# Changing a minibinder against an Arm DNA-binding domain

The target is an Arm DNA-binding domain-containing protein from Flavobacteriaceae.

Target sequence: MTSNAKIVLRKKPNKNGLYPLAIRISKNRHSNYHYIGHYIELEYWDEKNIRVRKSHPNAANLNNLLVKKLSEANKMLMDLQAEKTRFIIKSY

Starting binder sequence: HMTREEQIEELKRLLAELEEAVEAGSEEEIERAMELFSQIVSAILQSNLPYSTKVEFRNRLRAIYQ

Here is the predicted structure of the unmutated complex.
Amino acid sequence: MTSNAKIVLRKKPNKNGLYPLAIRISKNRHSNYHYIGHYIELEYWDEKNIRVRKSHPNAANLNNLLVKKLSEANKMLMDLQAEKTRFIIKSY
Amino acid sequence: HMTREEQIEELKRLLAELEEAVEAGSEEEIERAMELFSQIVSAILQSNLPYSTKVEFRNRLRAIYQ
Repeated sequence: MTSNAKIVLRKKPNKNGLYPLAIRISKNRHSNYHYIGHYIELEYWDEKNIRVRKSHPNAANLNNLLVKKLSEANKMLMDLQAEKTRFIIKSY
Repeated sequence: HMTREEQIEELKRLLAELEEAVEAGSEEEIERAMELFSQIVSAILQSNLPYSTKVEFRNRLRAIYQ
């Protein structure tokens, strides 16, 4: 499988100067973003540890949501790989 | 630039084409089915659709070749 999922903060802010949290899905050097509907100030992004800093008022809830969404993306990647394998076997 | 509705309609179209190719079953149609399968997988993964909707399309995909 050549696909992966990562938590990212997109570096393209909205009209209020806030940055969107997303899950990046990469396949064969092509990337798409699943936005989780939350934006934060750049100062609250911990790029080294890939999480929302504890100083953010909603850090715990946001980090829990990010982990949940990453889990869902990883499960979908695994599920679709399994379907691909089953399809190839059935076709021969 | 594609709306969620447009993404859903594209997935439905691809699934219908896959079903036709699988039913036809010739060597040429099986090659087309493999390409359609890859397109459907990519469309699901790259969409902004809710997780539950992605699961529904994964299930539709499974049903075609059972």

Nothing here is measured in the laboratory: all structures and binding outcomes are computed predictions.

## 1. Q46→F

The binder's Q46, in helix 2, lies against N32 on a target strand and forms a backbone hydrogen bond with it. Predicted binding worsens with Q46→F.

The variant has no reliable modelled pose. Phenylalanine replaces a polar amide with a bulky ring, but there are no contacts to show why that hurts here. The starting design stays.

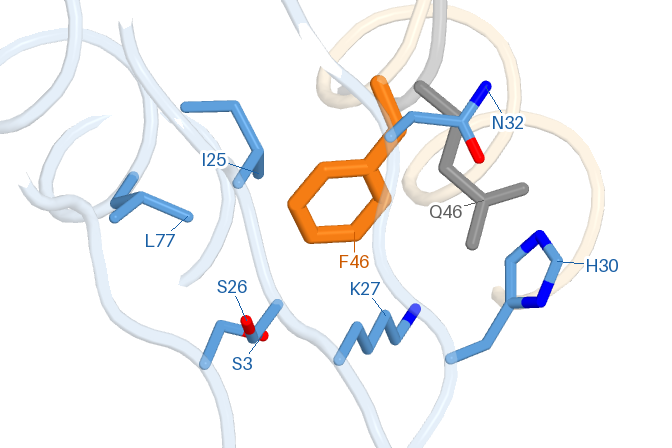
Q46→F, overlaid on the earlier pose near target I25, K27 and N32, with the old side chain gray, the new one orange and target residues blue. These views use one predicted model apiece and draw its polar contacts as dashes; the text goes by what most predictions agree on, which may be fewer bonds.

## 2. V41→S

V41, in binder helix 2, rests on L80 of a target helix. After V41→S, the binder is predicted to hold the target more tightly than the starting design does.

Serine only grazes target K27 and L80. Binder R58 picks up target M76, while binder M34 and K54 lose target Y92 and M76, respectively. A smaller side chain may let the helices settle differently. S41 is carried forward.

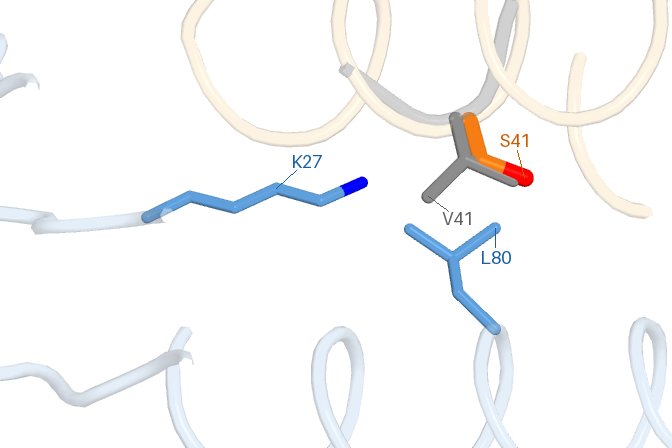
V41→S beside target K27 and L80.

## 3. M34→G

The binder's M34, in helix 2, covers target F87 and I88. Versus the best design so far, the M34→G variant is predicted to be an equally good binder.

Glycine has no side chain and scarcely reaches target F87, so methionine's packing appears dispensable at this stage. With nothing gained, M34 stays.

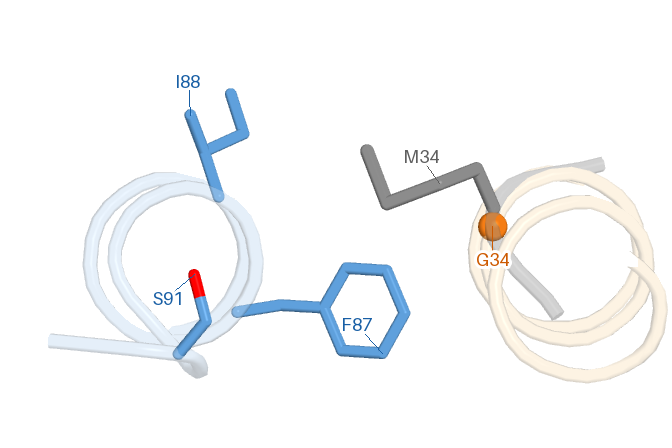
M34→G near target F87, I88 and S91.

## 4. L45→F, R58→Q and R62→Q

L45, in binder helix 2, nestles among target I25, L77 and L80. In binder helix 3, R58 touches target M76 and E83 and forms a salt bridge with D79. Binder R62 pairs with target E83, close to the like-charged R86. With these changes, the binder is predicted to grip the target far worse.

No dependable pose emerges. The ring may crowd leucine's site, and neutral glutamines cannot form salt bridges, but the effects cannot be separated. None is kept.

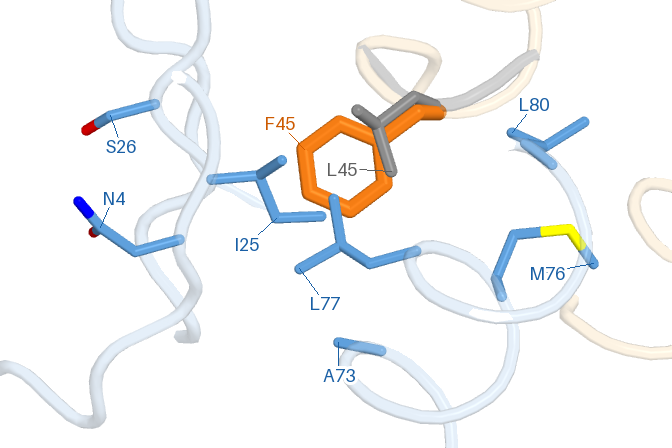
L45→F, overlaid on the earlier pose among target I25, L77 and L80.

## 5. L18→F, A33→F and S41→H

The binder's L18, in helix 1, skims target F87, and A33, in helix 2, sits against it. Binder S41 lightly touches target K27 and L80. The predicted outcome, against the best design so far, is a large loss.

The variant cannot be placed with confidence. Every change adds a ring, so crowding at the interface or between the binder's own helices is plausible. All are dropped.

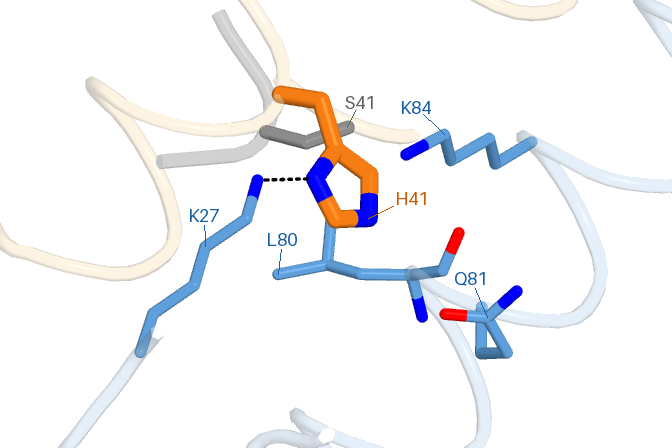
S41→H near target K27, L80 and K84.

## 6. Y51→L

Y51, in binder helix 3, lies across target E72 and M76. Given Y51→L, the binder is expected to bind the target far worse.

The complex no longer has a trustworthy pose. Since this change comes alone, it points to Y51 as important. Leucine is hydrophobic too, but probably lacks the reach and flat surface needed to cover this part of the target helix. Y51 stays.

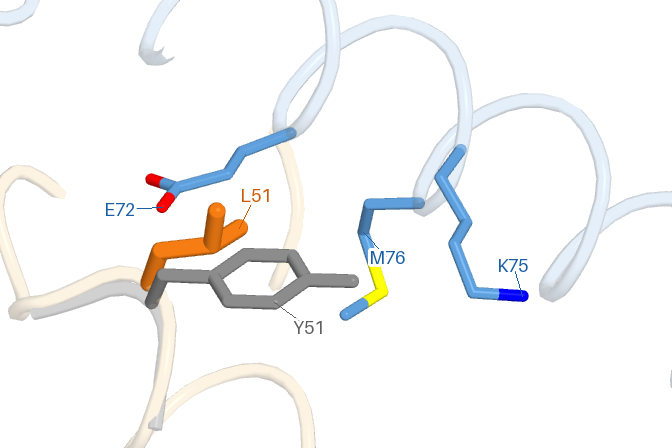
Y51→L, overlaid on the earlier pose beside target E72, K75 and M76.

## 7. Y65→V

Near the end of binder helix 3, Y65 hydrogen-bonds to the side chain and backbone of target E83 and leans on R86 and F87. Predicted binding improves with Y65→V.

Valine keeps the contact with target F87, and both it and binder Q66 form backbone hydrogen bonds with target K90. Tyrosine's hydrogen bonds disappear, as does binder R58's contact with target E83. A compact side chain may let the binder's tail lie more comfortably, outweighing the lost polar contacts. V65 is carried forward.

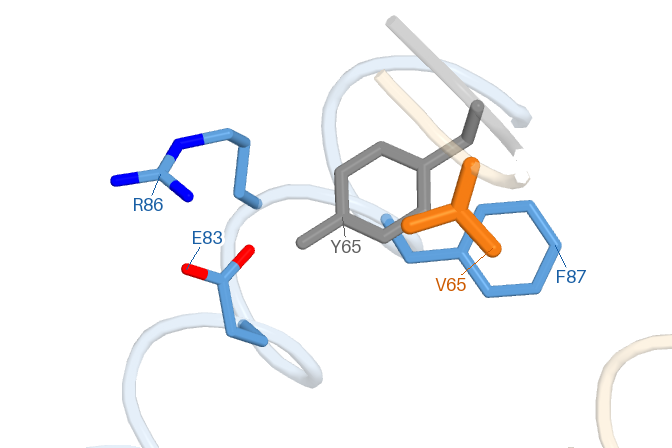
Y65→V beside target E83, R86 and F87.

## 8. L45→I, R58→G and V65→T

Binder L45 now touches target M76, L77 and L80. Binder R58 lies along target M76, D79 and L80, pairing with D79, and binder V65 meets target F87 and K90. After these changes, the binder is predicted to hold the target much more loosely than the best design so far does.

No convincing pose is found. Isoleucine reshapes a hydrophobic contact, glycine removes a side chain and tends to destabilize helices, and threonine puts a hydroxyl beside an aromatic ring. Any could contribute, and none is kept.

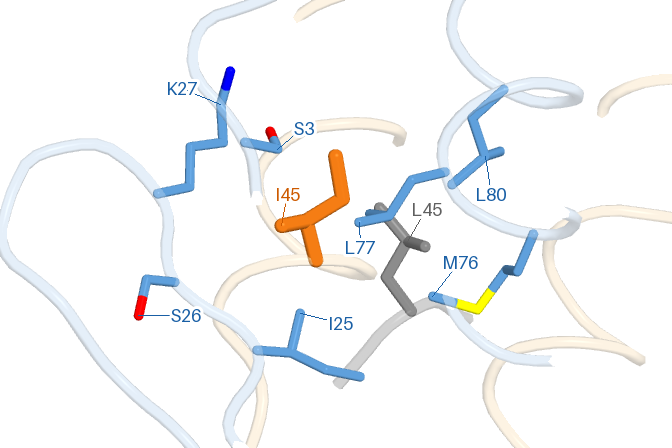
L45→I among target I25, M76, L77 and L80.

## 9. M34→V, L45→H and R58→G

Binder M34 spans target F87, I88 and Y92. Binder L45 sits on target M76, L77 and L80, and binder R58 supplies the salt bridge to target D79. Versus the best design so far, this variant is predicted to be a much weaker binder.

Its pose is unresolved. Polar histidine seems a poor match for the leucine-lined patch, although the shorter valine or the flexible glycine could also be responsible. The changes are discarded.

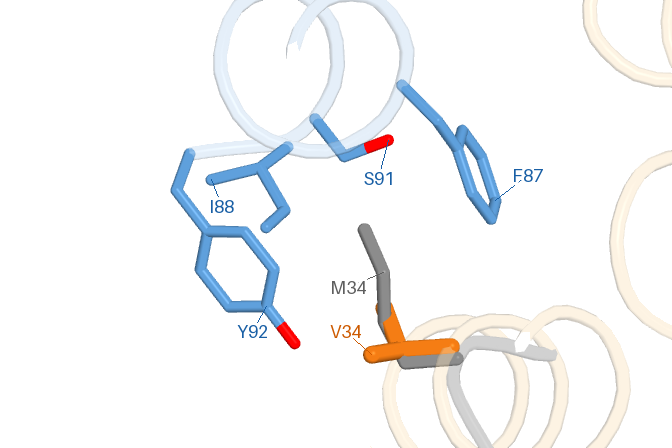
M34→V, overlaid on the earlier pose near target F87, I88 and Y92.

## 10. E31→F, R62→F and V65→W

E31, in binder helix 2, brushes target Y92. Binder R62 forms a salt bridge with target E83, and binder V65 rests on target F87. With these changes, the binder's modelled grip on the target is far worse.

There is no reliable pose to inspect. The variant gives up a charge pair and restores bulk at position 65, where a smaller residue helped in variant 7. Either might matter, as might the ring at 31. None is adopted.

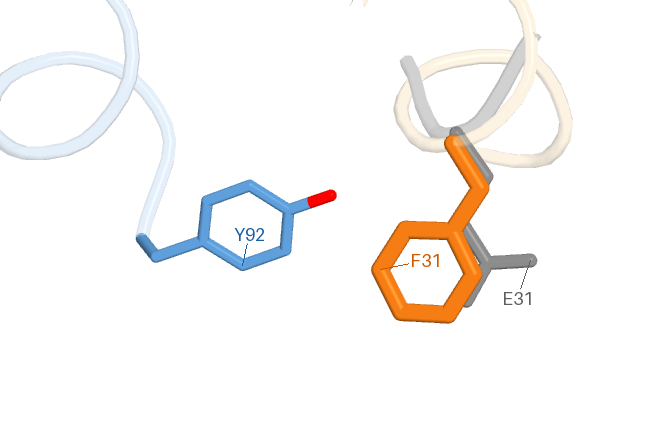
E31→F, overlaid on the earlier pose beside target Y92.

## 11. E20→A and Q46→F

E20, in binder helix 1, has no lasting contact with the target, while binder Q46 lies against target N32. The predicted outcome, against the best design so far, is a gain.

A20 also stays clear of the target. Binder F46 packs against target I25 and N32 and forms a backbone hydrogen bond with N32, while binder L45 trades target M76 for I25. The ring plausibly suits this partly hydrophobic strand surface.

Yet Q46→F alone fared worse in variant 1. The difference could come from the intervening S41 and V65, or from A20, since alanine favors helices. Both changes are carried forward.

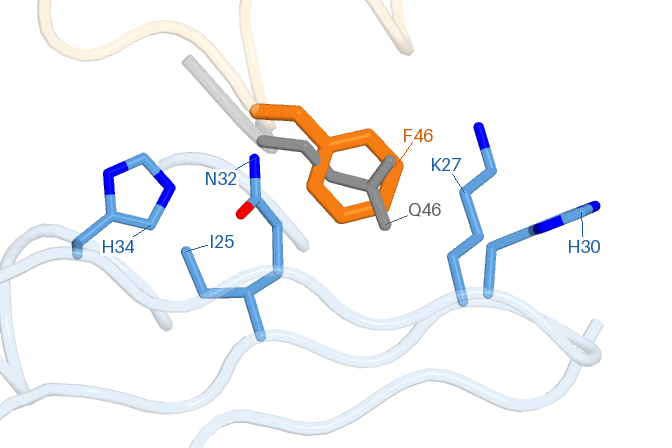
Q46→F near target I25, K27 and N32.

## 12. R58→E

Binder R58 lies on target M76, D79 and L80, pairing with D79 but also approaching the positive K75. Given R58→E, the binder is expected to bind the target worse.

Glutamate still touches target L80, but places a negative charge near D79, probably turning attraction into repulsion. Binder I44 also loses target M76 and L80. New contacts from binder S42 and F46 to target K27 apparently do not compensate. R58 stays.

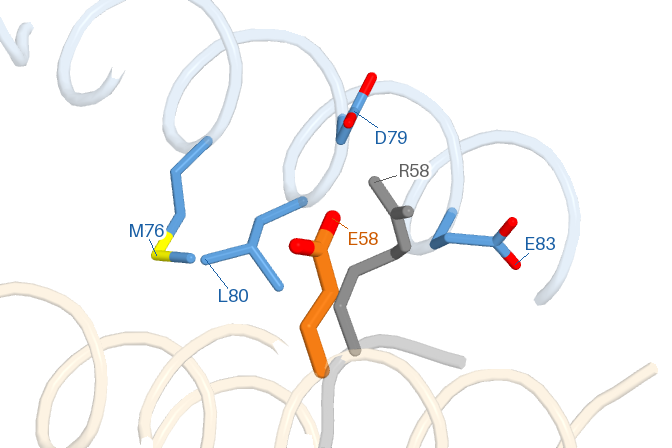
R58→E beside target M76, D79 and L80.

## 13. S47→Y, N48→S and R58→I

In the loop after binder helix 2, S47 grazes target H34 and N48 hydrogen-bonds to it. Binder R58 packs along target M76 and L80 and forms its salt bridge with D79. Predicted binding improves with these changes.

Y47 hardly touches target H34, and S48 has no persistent target contact. Binder I58 packs against target M76 and L80. Binder S38 and S42 gain hydrogen bonds to target K27, and F46 now leans on it. Binder I44 loses target M76, and V65 loses its bond to target K90.

Isoleucine may suit this hydrophobic patch while avoiding charge repulsion from either K75 or D79 of the target. The salt bridge is evidently not essential, though no single change can claim the gain. All three are carried forward.

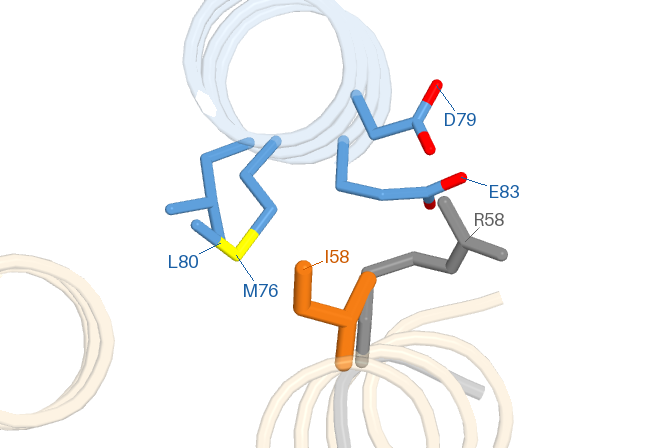
R58→I beside target M76, D79 and L80.

## 14. A33→I, S42→D and F46→H

In binder helix 2, A33 touches target F87 and S42 hydrogen-bonds to target K27. Binder F46 spreads across target I25, K27, H30, S31 and N32. After these changes, the binder is predicted to hold the target much more loosely than the best design so far does.

Binder I33 still meets target F87, and D42 forms a salt bridge with target K27. Binder H46 hydrogen-bonds to target N32 but covers only I25 and N32. Binder V22, M34 and S38 lose target F87, Y92 and K27, respectively. Binder M34 gains target K84, and R62 gains a salt bridge to target D79. The new charge pairs may be worth less than the lost packing. The changes are dropped.

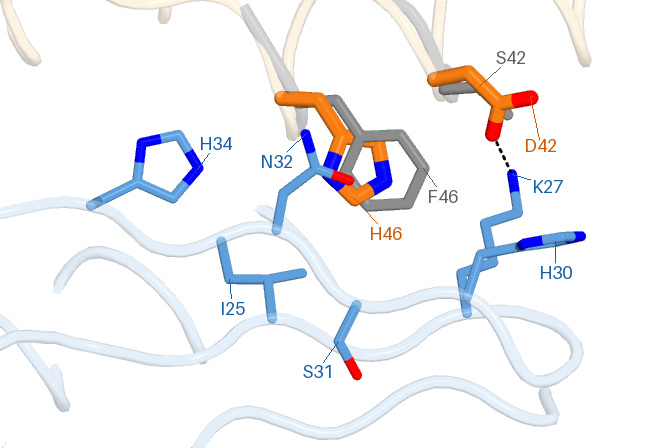
F46→H and S42→D near target I25, K27, H30 and N32.

## 15. F37→W

F37, in binder helix 2, sits against target E83, K84 and F87. Versus the best design so far, the F37→W variant is predicted to be the weaker binder.

Tryptophan touches the same residues. Binder V65 regains its backbone hydrogen bond to target K90, but S41 loses contact with target L80. The larger ring may prop the helices apart without reaching new partners. F37 stays.

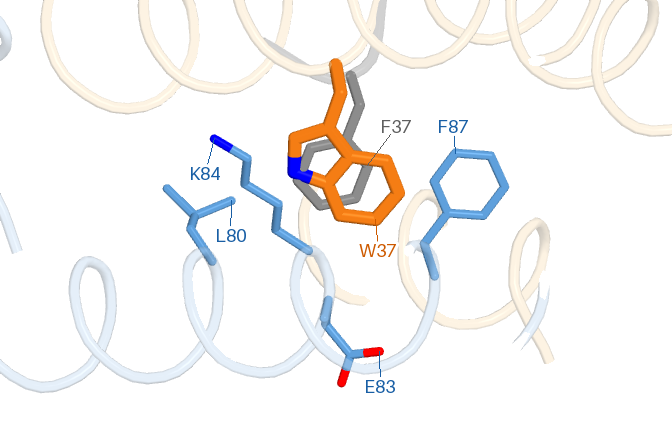
F37→W among target L80, E83, K84 and F87.

## 16. E31→F, F37→Y and S42→E

Binder E31 skims target Y92, binder F37 contacts target E83, K84 and F87, and binder S42 hydrogen-bonds to target K27. With these changes, the binder is predicted to grip the target far worse.

No credible pose results. Tyrosine's hydroxyl may be hard to accommodate, or glutamate may be too long for serine's place despite the positive lysine nearby. The ring at 31 cannot be excluded either. None is kept.

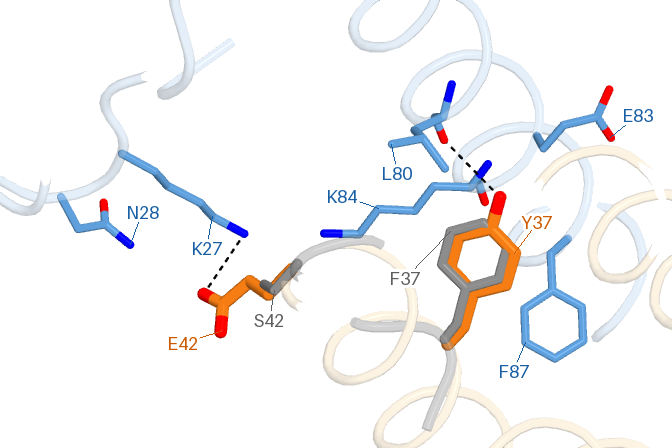
F37→Y and S42→E near target K27, E83, K84 and F87.

## 17. M34→F and K54→P

Binder M34 covers target F87, I88 and Y92, while K54, in binder helix 3, rests on target M76. The predicted outcome, against the best design so far, is a large loss.

The binder's placement becomes uncertain. Proline cannot donate a backbone hydrogen bond and may distort helix 3 close to Y51, though the rigid ring at 34 could also interfere. Both changes are discarded.

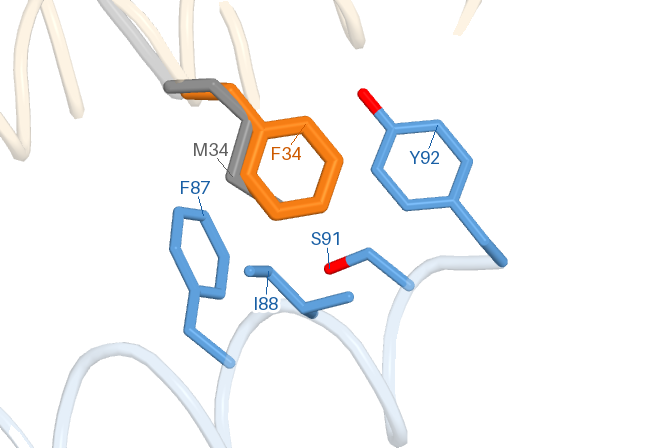
M34→F, overlaid on the earlier pose near target F87, I88 and Y92.

## 18. F37→Q and L45→I

Binder F37 lies against target E83, K84 and F87. Binder L45 packs among target I25, L77 and L80, with a backbone hydrogen bond to target H34. Given these changes, the binder is expected to bind the target far worse.

No dependable pose remains. Glutamine removes an aromatic surface, and isoleucine branches closer to the backbone than leucine, so either could spoil the fit. Neither is kept.

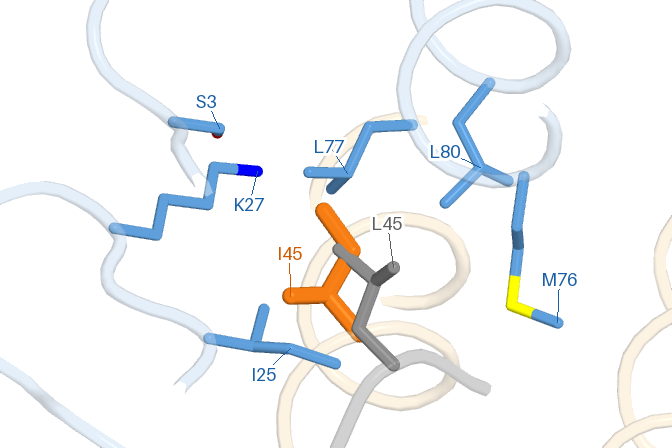
L45→I among target I25, L77 and L80.

## The resulting design

The best design overall is variant 13, which carries E20→A, V41→S, Q46→F, S47→Y, N48→S, R58→I and Y65→V. It is predicted to bind far better than the starting design, with a confidently modelled interface.

Final binder sequence: HMTREEQIEELKRLLAELEAAVEAGSEEEIERAMELFSQISSAILFYSLPYSTKVEFINRLRAIVQ

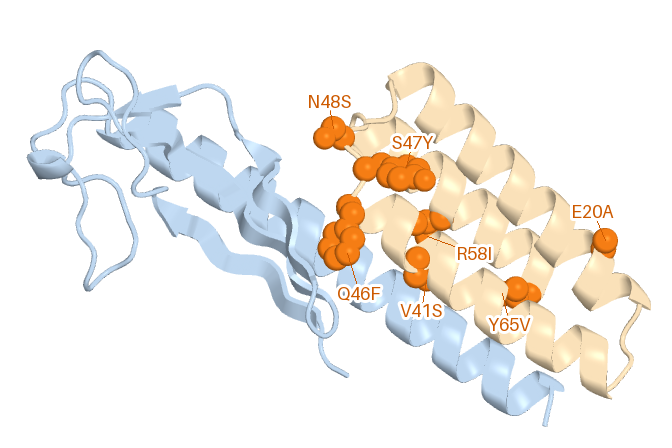
The final complex, with the target pale blue, the binder pale orange and side chains that differ from the start shown as orange spheres.

## What this target wants

The predictions favor closely fitted, largely hydrophobic packing along the target helix from E72 to F87 and on the neighboring strands. Single changes support tyrosine over leucine at binder position 51, against target E72 and M76, and phenylalanine over tryptophan at 37, against target E83, K84 and F87. They also support small residues: serine at 41 beside target L80, and valine at 65 beside target F87.

Evidence from combined changes is less direct. It favors leucine at binder position 45, between target I25, L77 and L80, and isoleucine at 58, over target M76 and L80. Phenylalanine at 46 covers the target strands around K27 and N32, although its benefit depends on the rest of the binder. Polar support comes from binder S38 and S42 to target K27, and from binder R62 to target E83.

The predictions argue against a negative charge at binder position 58, near target D79. More tentatively, they discourage adding several bulky rings at once, putting proline or glycine into helix 3, and trading broad packing for extra salt bridges.